# Side-chain changes in a nanobody against a MutT/nudix family protein

The starting design is a 120-residue nanobody (VHH) that takes up no reliable position on its target, a MutT/nudix family protein from Bacteroidota. Every structure here is computed, and every binding outcome is a prediction drawn from those structures, not a measurement.

Target sequence: MSTYTSKIFVTVDILVINNETEEILLIKRLNEPFKDCWALPGGFVDENEDLEAAAHRELKEETNLEVEELYQIGAFGTPGRDPRGHMISIAYLGYSNDTENTKAMDDAKELKWFNINNLPKLAFDHREIIEMAITE

Starting nanobody: EVQLVESGGGLVQPGGSLRLSCTTSTSISSLLTMGWYRQAPGKQRELVASINYNGYKWYADSMKGRFTISRDNARNTVFLEMNNLTTEDTAVYYCNAILLTPSGKFLDYWGQGTQVTVSS

Folding the sequences together gives this model.
Amino acid sequence: MSTYTSKIFVTVDILVINNETEEILLIKRLNEPFKDCWALPGGFVDENEDLEAAAHRELKEETNLEVEELYQIGAFGTPGRDPRGHMISIAYLGYSNDTENTKAMDDAKELKWFNINNLPKLAFDHREIIEMAITE
Amino acid sequence: EVQLVESGGGLVQPGGSLRLSCTTSTSISSLLTMGWYRQAPGKQRELVASINYNGYKWYADSMKGRFTISRDNARNTVFLEMNNLTTEDTAVYYCNAILLTPSGKFLDYWGQGTQVTVSS
């Protein structure tokens, strides 16, 4: 049996909007690249894992937030968007008003809701992802 | 285990040039990505440039046009050529390598750093 090793990786990134406050949930990165920069919750898709399942899992792991539905909104695969290598991100959109539970998962990670009209400096191409989602 | 040794730092006048080198203990072609970070006194460490296994190069916006990353696979070495240096380029420069394990995990390795000082 032959074995294939990919050099192109897939991640998910999840945009969660609170429509009542007009805020987006962001995490503060712990590791390079972009350490201490704000970013969308997200991570790598595991082997044999469906994309939507990966989006729910990463959101829960990083923020403790569960949403009923995540909607795939696009793929972001421009070479160079990630300085670690060739990473394609599948972006998901969800909605939640549950701001109190977002502090529970990883005390080492900082989480914050930001007003959609006053976003901080963002890692990778995450500002482009957010801007595409809110203009559509 | 991947060990990284930087060299080529030193004192240079504004407008000058330096070439940093980073030699790895393993075959460079087995590494996913190599790059250079820098940390100035009182500042956070920042990514300067990277080069992945197939030669794609990434640069931070402030370094574009002045810095060039390259590699020599036969010598297991990655280079950073720095031109038109200013005092704001003064920092410790760190070599970084990312190894992709057979299980698909990313492992970061770091050198000890080499000092670059730009002063008249």

Residues are numbered sequentially along each chain, without an antibody numbering scheme. Changes are always to the nanobody, and each candidate is compared with the current lead, initially the starting design.

## I98V and L99E

With I98V and L99E in CDR3, computed binding goes down. The pair shortens one hydrophobic side chain and replaces its neighbour with an acid. Neither design docks reliably, so no contact explains the decline.

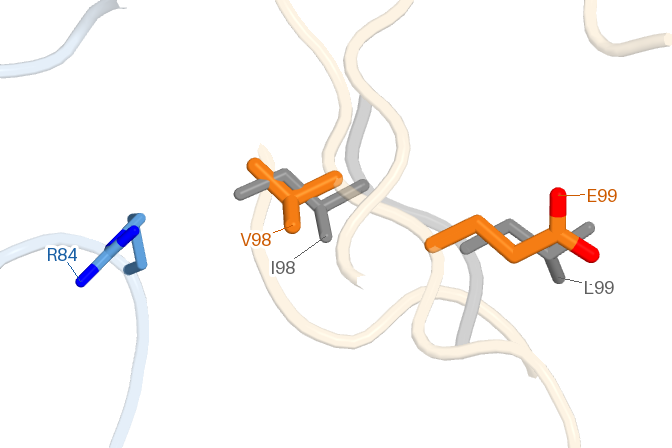
I98V and L99E near target R84, with old side chains in gray, new ones in orange and target residues in blue. Here and below, any dashes link polar atoms that lie close in one sampled model; the description keeps to bonds found in a majority of the models.

## Y56R and W58D

The CDR2 changes Y56R and W58D are predicted to impair binding. Trading two aromatic rings for charges may remove useful packing surface, but the placement is uncertain both before and after.

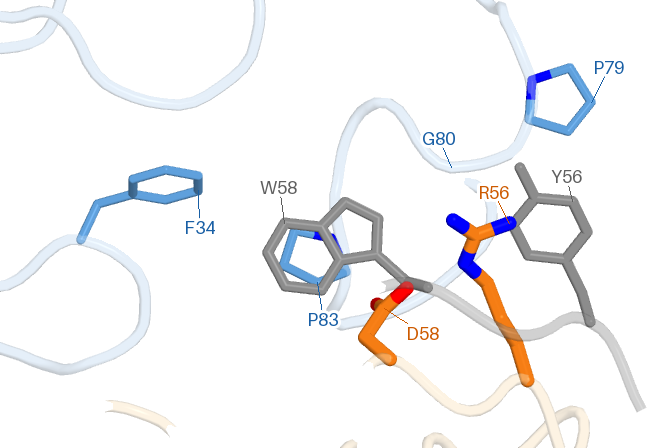
Y56R and W58D with target F34, P79, G80 and P83.

## T33R and L100E

When T33R in CDR1 accompanies L100E in CDR3, predicted affinity falls. Two neutral side chains become charged, and the nanobody still finds no settled position that could reveal why this is unfavorable.

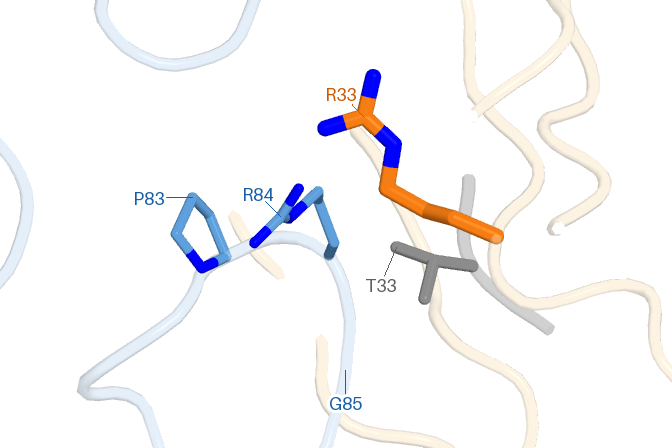
T33R with target P83, R84 and G85.

## G104L

G104L, in CDR3, is predicted to improve binding. The nanobody now docks in a defined way, with the leucine resting against target F44. Glycine has no side chain to offer this aromatic ring, so the added hydrophobic contact plausibly anchors the loop. This candidate becomes the current lead.

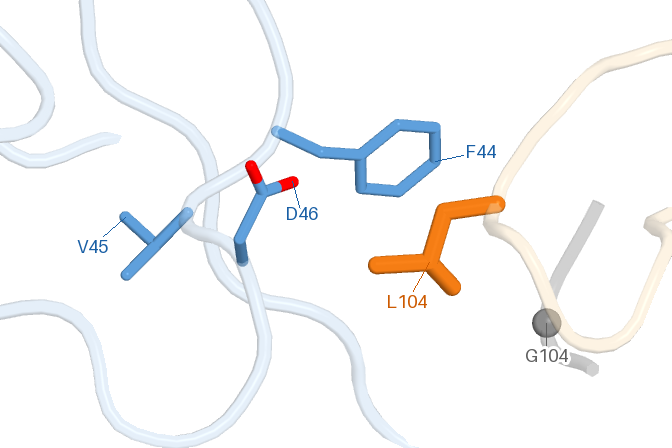
G104L with target F44, V45 and D46.

## L32K and N54Y

Combining L32K in CDR1 with N54Y in CDR2 sends computed binding sharply down. In the current lead, L32 lies against target F9 and R84, while N54 only grazes target K7. The candidate loses that defined arrangement. Lysine probably suits a site between a phenyl ring and a positive charge poorly, though the bulky tyrosine may also contribute.

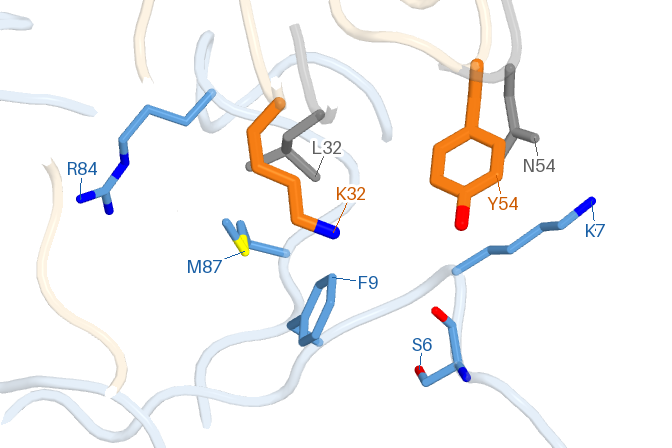
L32K and N54Y with target K7, F9, R84 and M87.

## T33E

T33E alone is predicted to be very harmful. The threonine packs against target R84 and hydrogen-bonds to its backbone, whereas with glutamate no dependable complex forms. An acid might seem a natural partner for arginine, but this close approach to the backbone appears to need a small, neutral side chain.

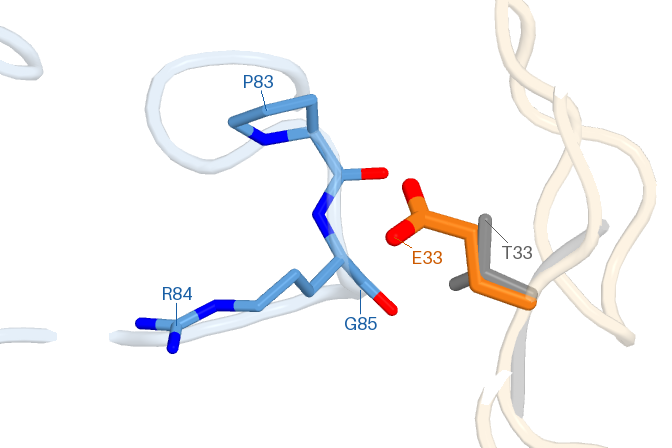
T33E, laid onto the earlier design's pose, with target P83, R84 and G85.

## L32I and L100E

Predicted affinity falls steeply with L32I and L100E. Both leucines touch target F9, with L32 also reaching target R84 and L100 reaching target F44. Docking becomes uncertain once they are replaced. Burying a carboxylate against two phenyl rings is likely costly, although isoleucine's different branching could matter too.

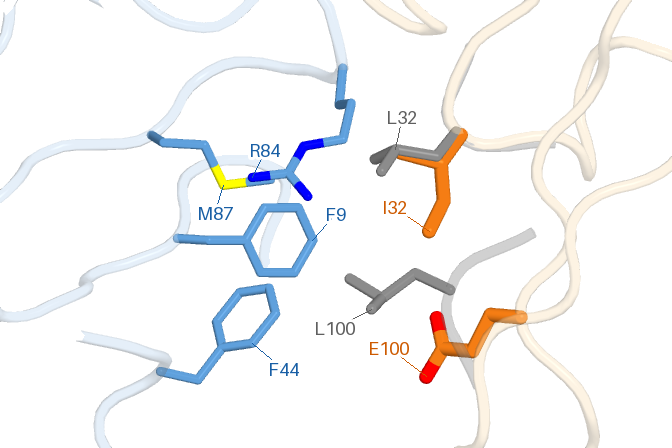
L32I and L100E, laid onto the earlier design's pose, with target F9, F44, R84 and M87.

## L32K and T33H

Together, L32K and T33H are predicted to impair binding severely. The two original CDR1 residues flank target R84, and no stable placement survives their replacement. Charge repulsion from lysine and crowding by histidine are both possible causes.

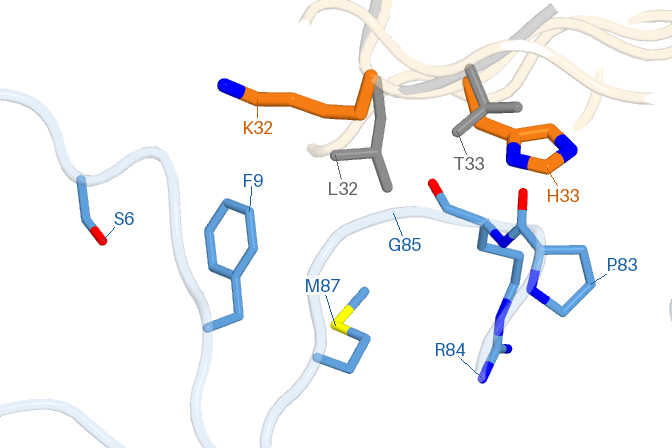
L32K and T33H, laid onto the earlier design's pose, with target F9, P83, R84, G85 and M87.

## N54Q and L104Y

Computed binding goes down for N54Q with L104Y. The light touch of N54 on target K7 and the packing of L104 on target F44 give way to an ill-defined complex. Both replacements are larger and may fit less well, but their effects cannot be separated.

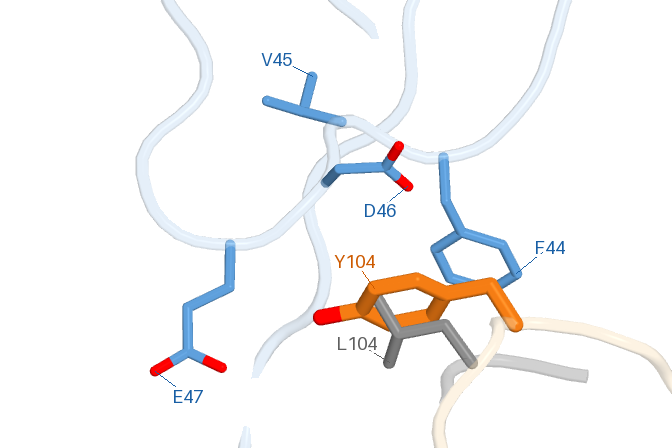
L104Y with target F44, V45, D46 and E47.

## T33S and L99E

With T33S and L99E, predicted affinity rises. Serine still packs against target R84, although threonine's backbone hydrogen bond is gone. Position 99 makes no lasting target contact as either leucine or glutamate, which may be why it accepts a charge. The contacts do not account for the gain, and both changes pass into the current lead.

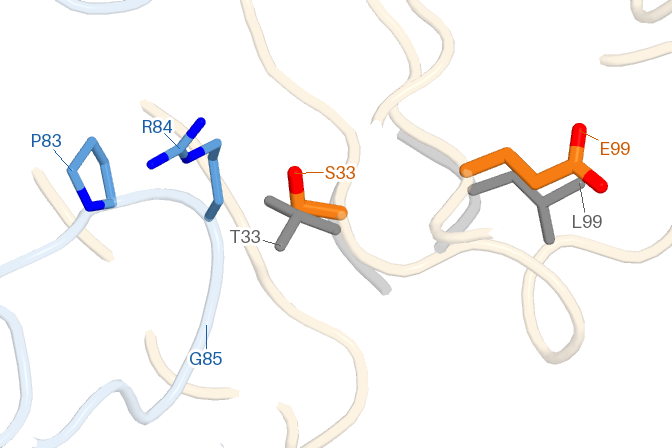
T33S and L99E with target P83, R84 and G85.

## N54H

N54H is predicted to be harmful. Histidine loses asparagine's marginal contact with target K7. Nearby, nanobody N52 leaves target G85, and nanobody Y53 loses both its hydrogen bond to the target K7 backbone and its packing on target F9. Nanobody S33 gains a hydrogen bond to the target R84 backbone, but the ring seems to unsettle CDR2 enough to outweigh it.

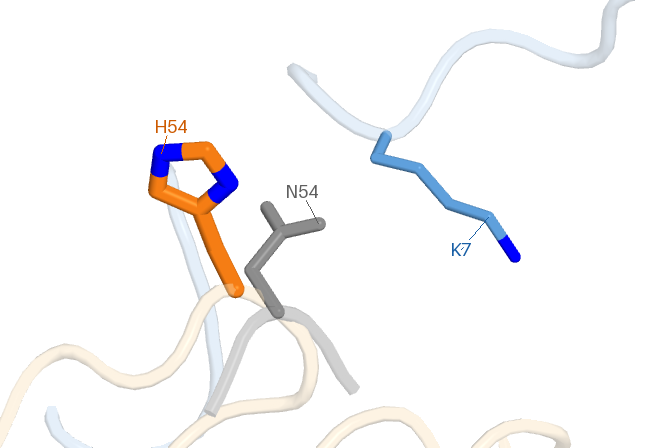
N54H with target K7.

## L32I and L100M

The pairing of L32I with L100M brings a large drop in computed binding. Both replacements are hydrophobic, yet the leucines' packing on target F9, F44 and R84 is lost along with any dependable docking. Side-chain shape therefore seems to matter at one or both positions.

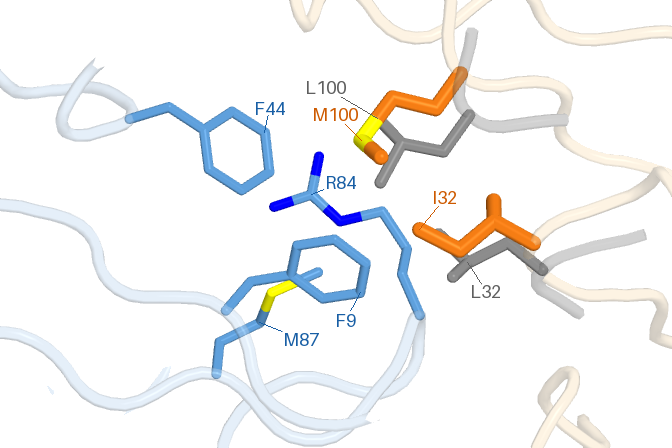
L32I and L100M with target F9, F44, R84 and M87.

## Y53E and K57R

Y53E and K57R, both in CDR2, are predicted to be helpful. Tyrosine hydrogen-bonds to the backbone at target K7 and H86 and packs on target K7 and F9. Glutamate keeps only the K7 packing but adds a salt bridge to that lysine, which may compensate. Position 57 has no persistent contact either way.

Meanwhile, nanobody L32 moves from target F9 to G85, and nanobody S33 hydrogen-bonds to the target R84 backbone. Neither change can be credited alone, and both are carried forward.

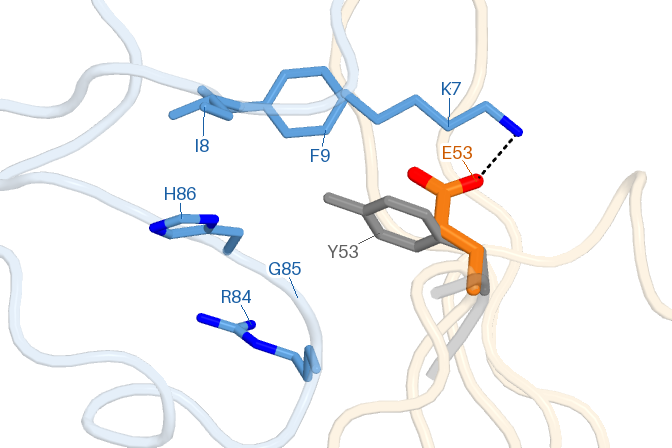
Y53E with target K7, I8, F9, R84, G85 and H86.

## E53M and I98V

Computed binding goes up with E53M and I98V. Methionine gives up the salt bridge and only brushes target K7 and F9, so that charge pair is evidently dispensable. Valine packs on target R84 as isoleucine does.

Nanobody N54 gains a hydrogen bond to the target K7 backbone, nanobody L32 returns from target G85 to F9, and nanobody S33 loses its bond to target R84. The benefit may come from this resettling of the loops. The candidate becomes the current lead.

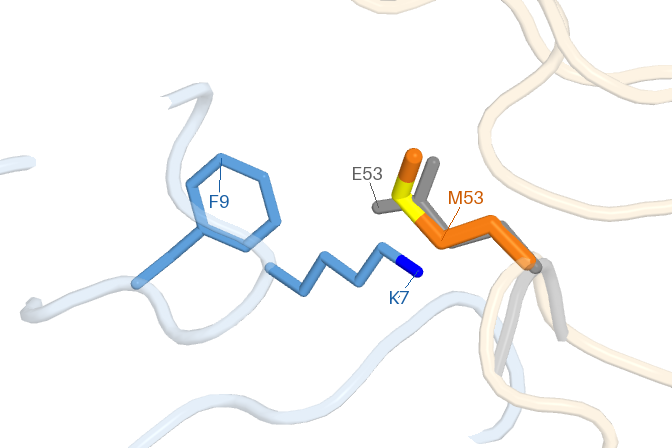
E53M with target K7 and F9.

## Y56V

Y56V, in CDR2, lowers predicted affinity. Tyrosine lies across target P79 and G80 and hydrogen-bonds to the P79 backbone, while valine retains only the P79 packing. Nanobody N54 also lets go of target K7.

Nanobody L32, S33 and S50 gain contacts with target G85, R84 and P83, respectively, and nanobody R45 eases away from the like charge of target K35. These shifts apparently cannot replace the tyrosine's reach and hydrogen bonding.

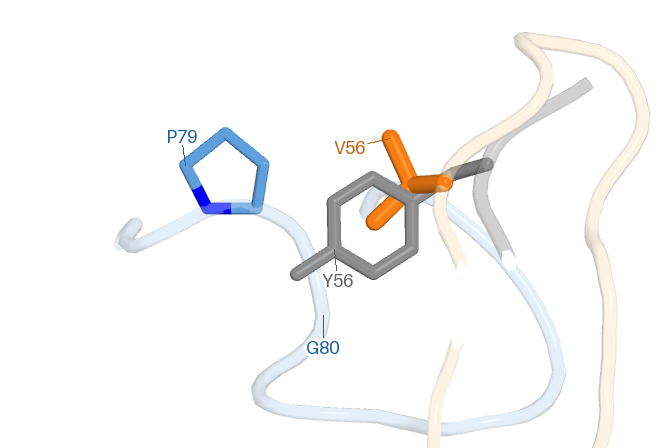
Y56V with target P79 and G80.

## L32Y and F106V

L32Y in CDR1 plus F106V in CDR3 is predicted to weaken binding greatly. In the current lead, L32 contacts target F9 and R84, and F106 spans target F44, R84 and M87. The candidate has no settled position. Tyrosine may overfill one part of this surface, valine may leave a gap in another, or both.

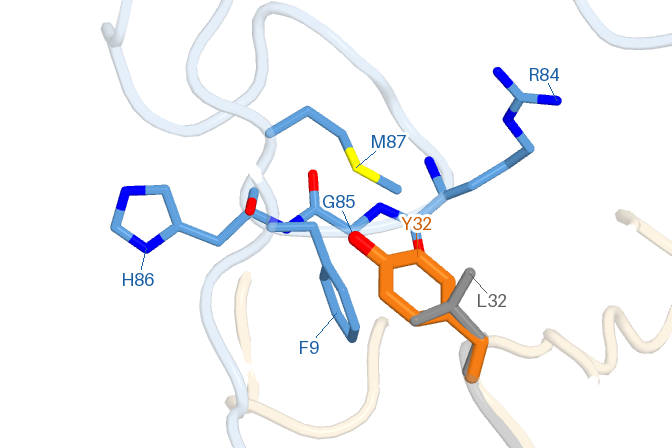
L32Y, laid onto the earlier design's pose, with target F9, R84, G85, H86 and M87.

## L104Q and F106S

For the CDR3 pair L104Q and F106S, computed binding drops steeply. Two hydrophobic side chains that cover target F44 become polar, and the complex is no longer well defined. Glutamine and serine probably cannot supply the nonpolar surface that target F44 and M87 favor.

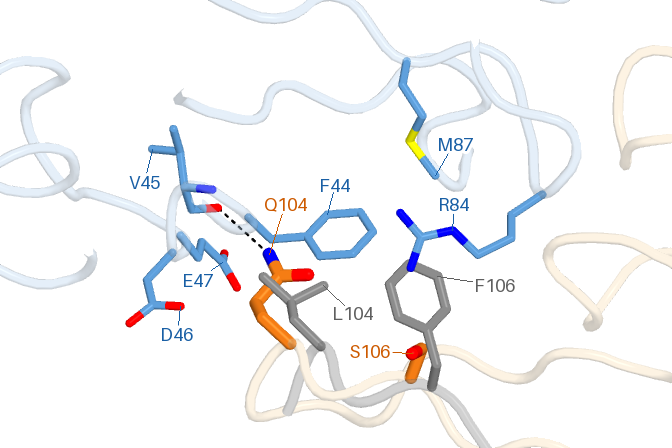
L104Q and F106S with target F44, V45, D46, E47, R84 and M87.

## N52S and L104F

N52S in CDR2 with L104F in CDR3 is predicted to impair binding. Phenylalanine keeps the contact with target F44 and adds target F9. Serine, however, merely skims target R84 and G85, where asparagine packs on G85, and nanobody N54 loses its hold on target K7. A looser CDR2 may be responsible, though the larger ring cannot be ruled out.

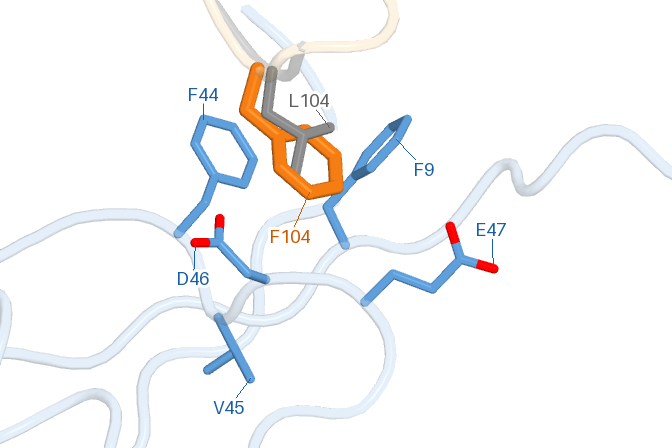
L104F with target F9, F44, V45, D46 and E47.

## The final design

The best design overall is the candidate made by E53M and I98V. It differs from the start by T33S, Y53M, K57R, I98V, L99E and G104L, has a confidently modelled interface, and is predicted to bind far better.

Final nanobody: EVQLVESGGGLVQPGGSLRLSCTTSTSISSLLSMGWYRQAPGKQRELVASINMNGYRWYADSMKGRFTISRDNARNTVFLEMNNLTTEDTAVYYCNAVELTPSLKFLDYWGQGTQVTVSS

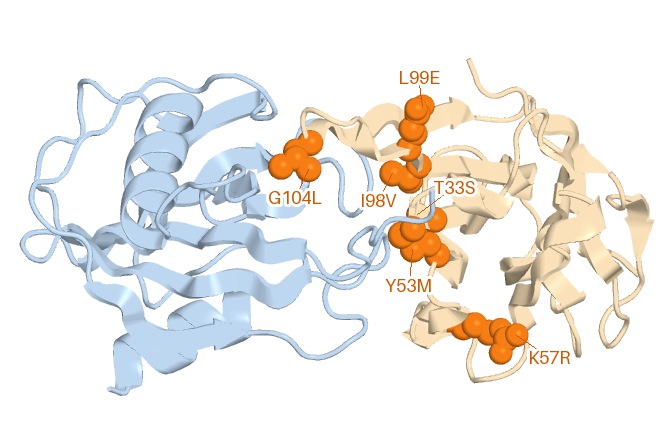
The final complex, with the target in pale blue, the nanobody in pale orange and side chains that differ from the start as orange spheres.

## What this target wants from a binder

The predictions favor hydrophobic cover for target F9, F44, M87 and the side chain of R84, supplied by nanobody L32, V98, L100, L104 and F106. Leucine at 104 has the most direct support. The evidence for keeping L32, L100 and F106 comes from paired changes. Beside target R84, nanobody position 33 does best with a small hydroxyl side chain.

In CDR2, the models favor aromatics at 56 and 58, which lie along target P79, G80 and P83 and hydrogen-bond to the backbone. Compact polar residues complete this edge: S50 at target P83, N52 at target G85 and N54 at target K7. Position 53 accepts varied chemistry, while 57 and 99 carry charges without steady contact. From the framework, nanobody L47 packs on target P83, Y37, R45 and W110 meet target E32, and Q44 hydrogen-bonds to target K35 and D36, though none of these is varied.

The predictions argue against charged or polar residues on the aromatic patch, bulkier residues at 33 or 54, and replacing the tyrosine at 56 with a short side chain. They also caution against assuming that one hydrophobic residue can stand in for another at 32 and 100.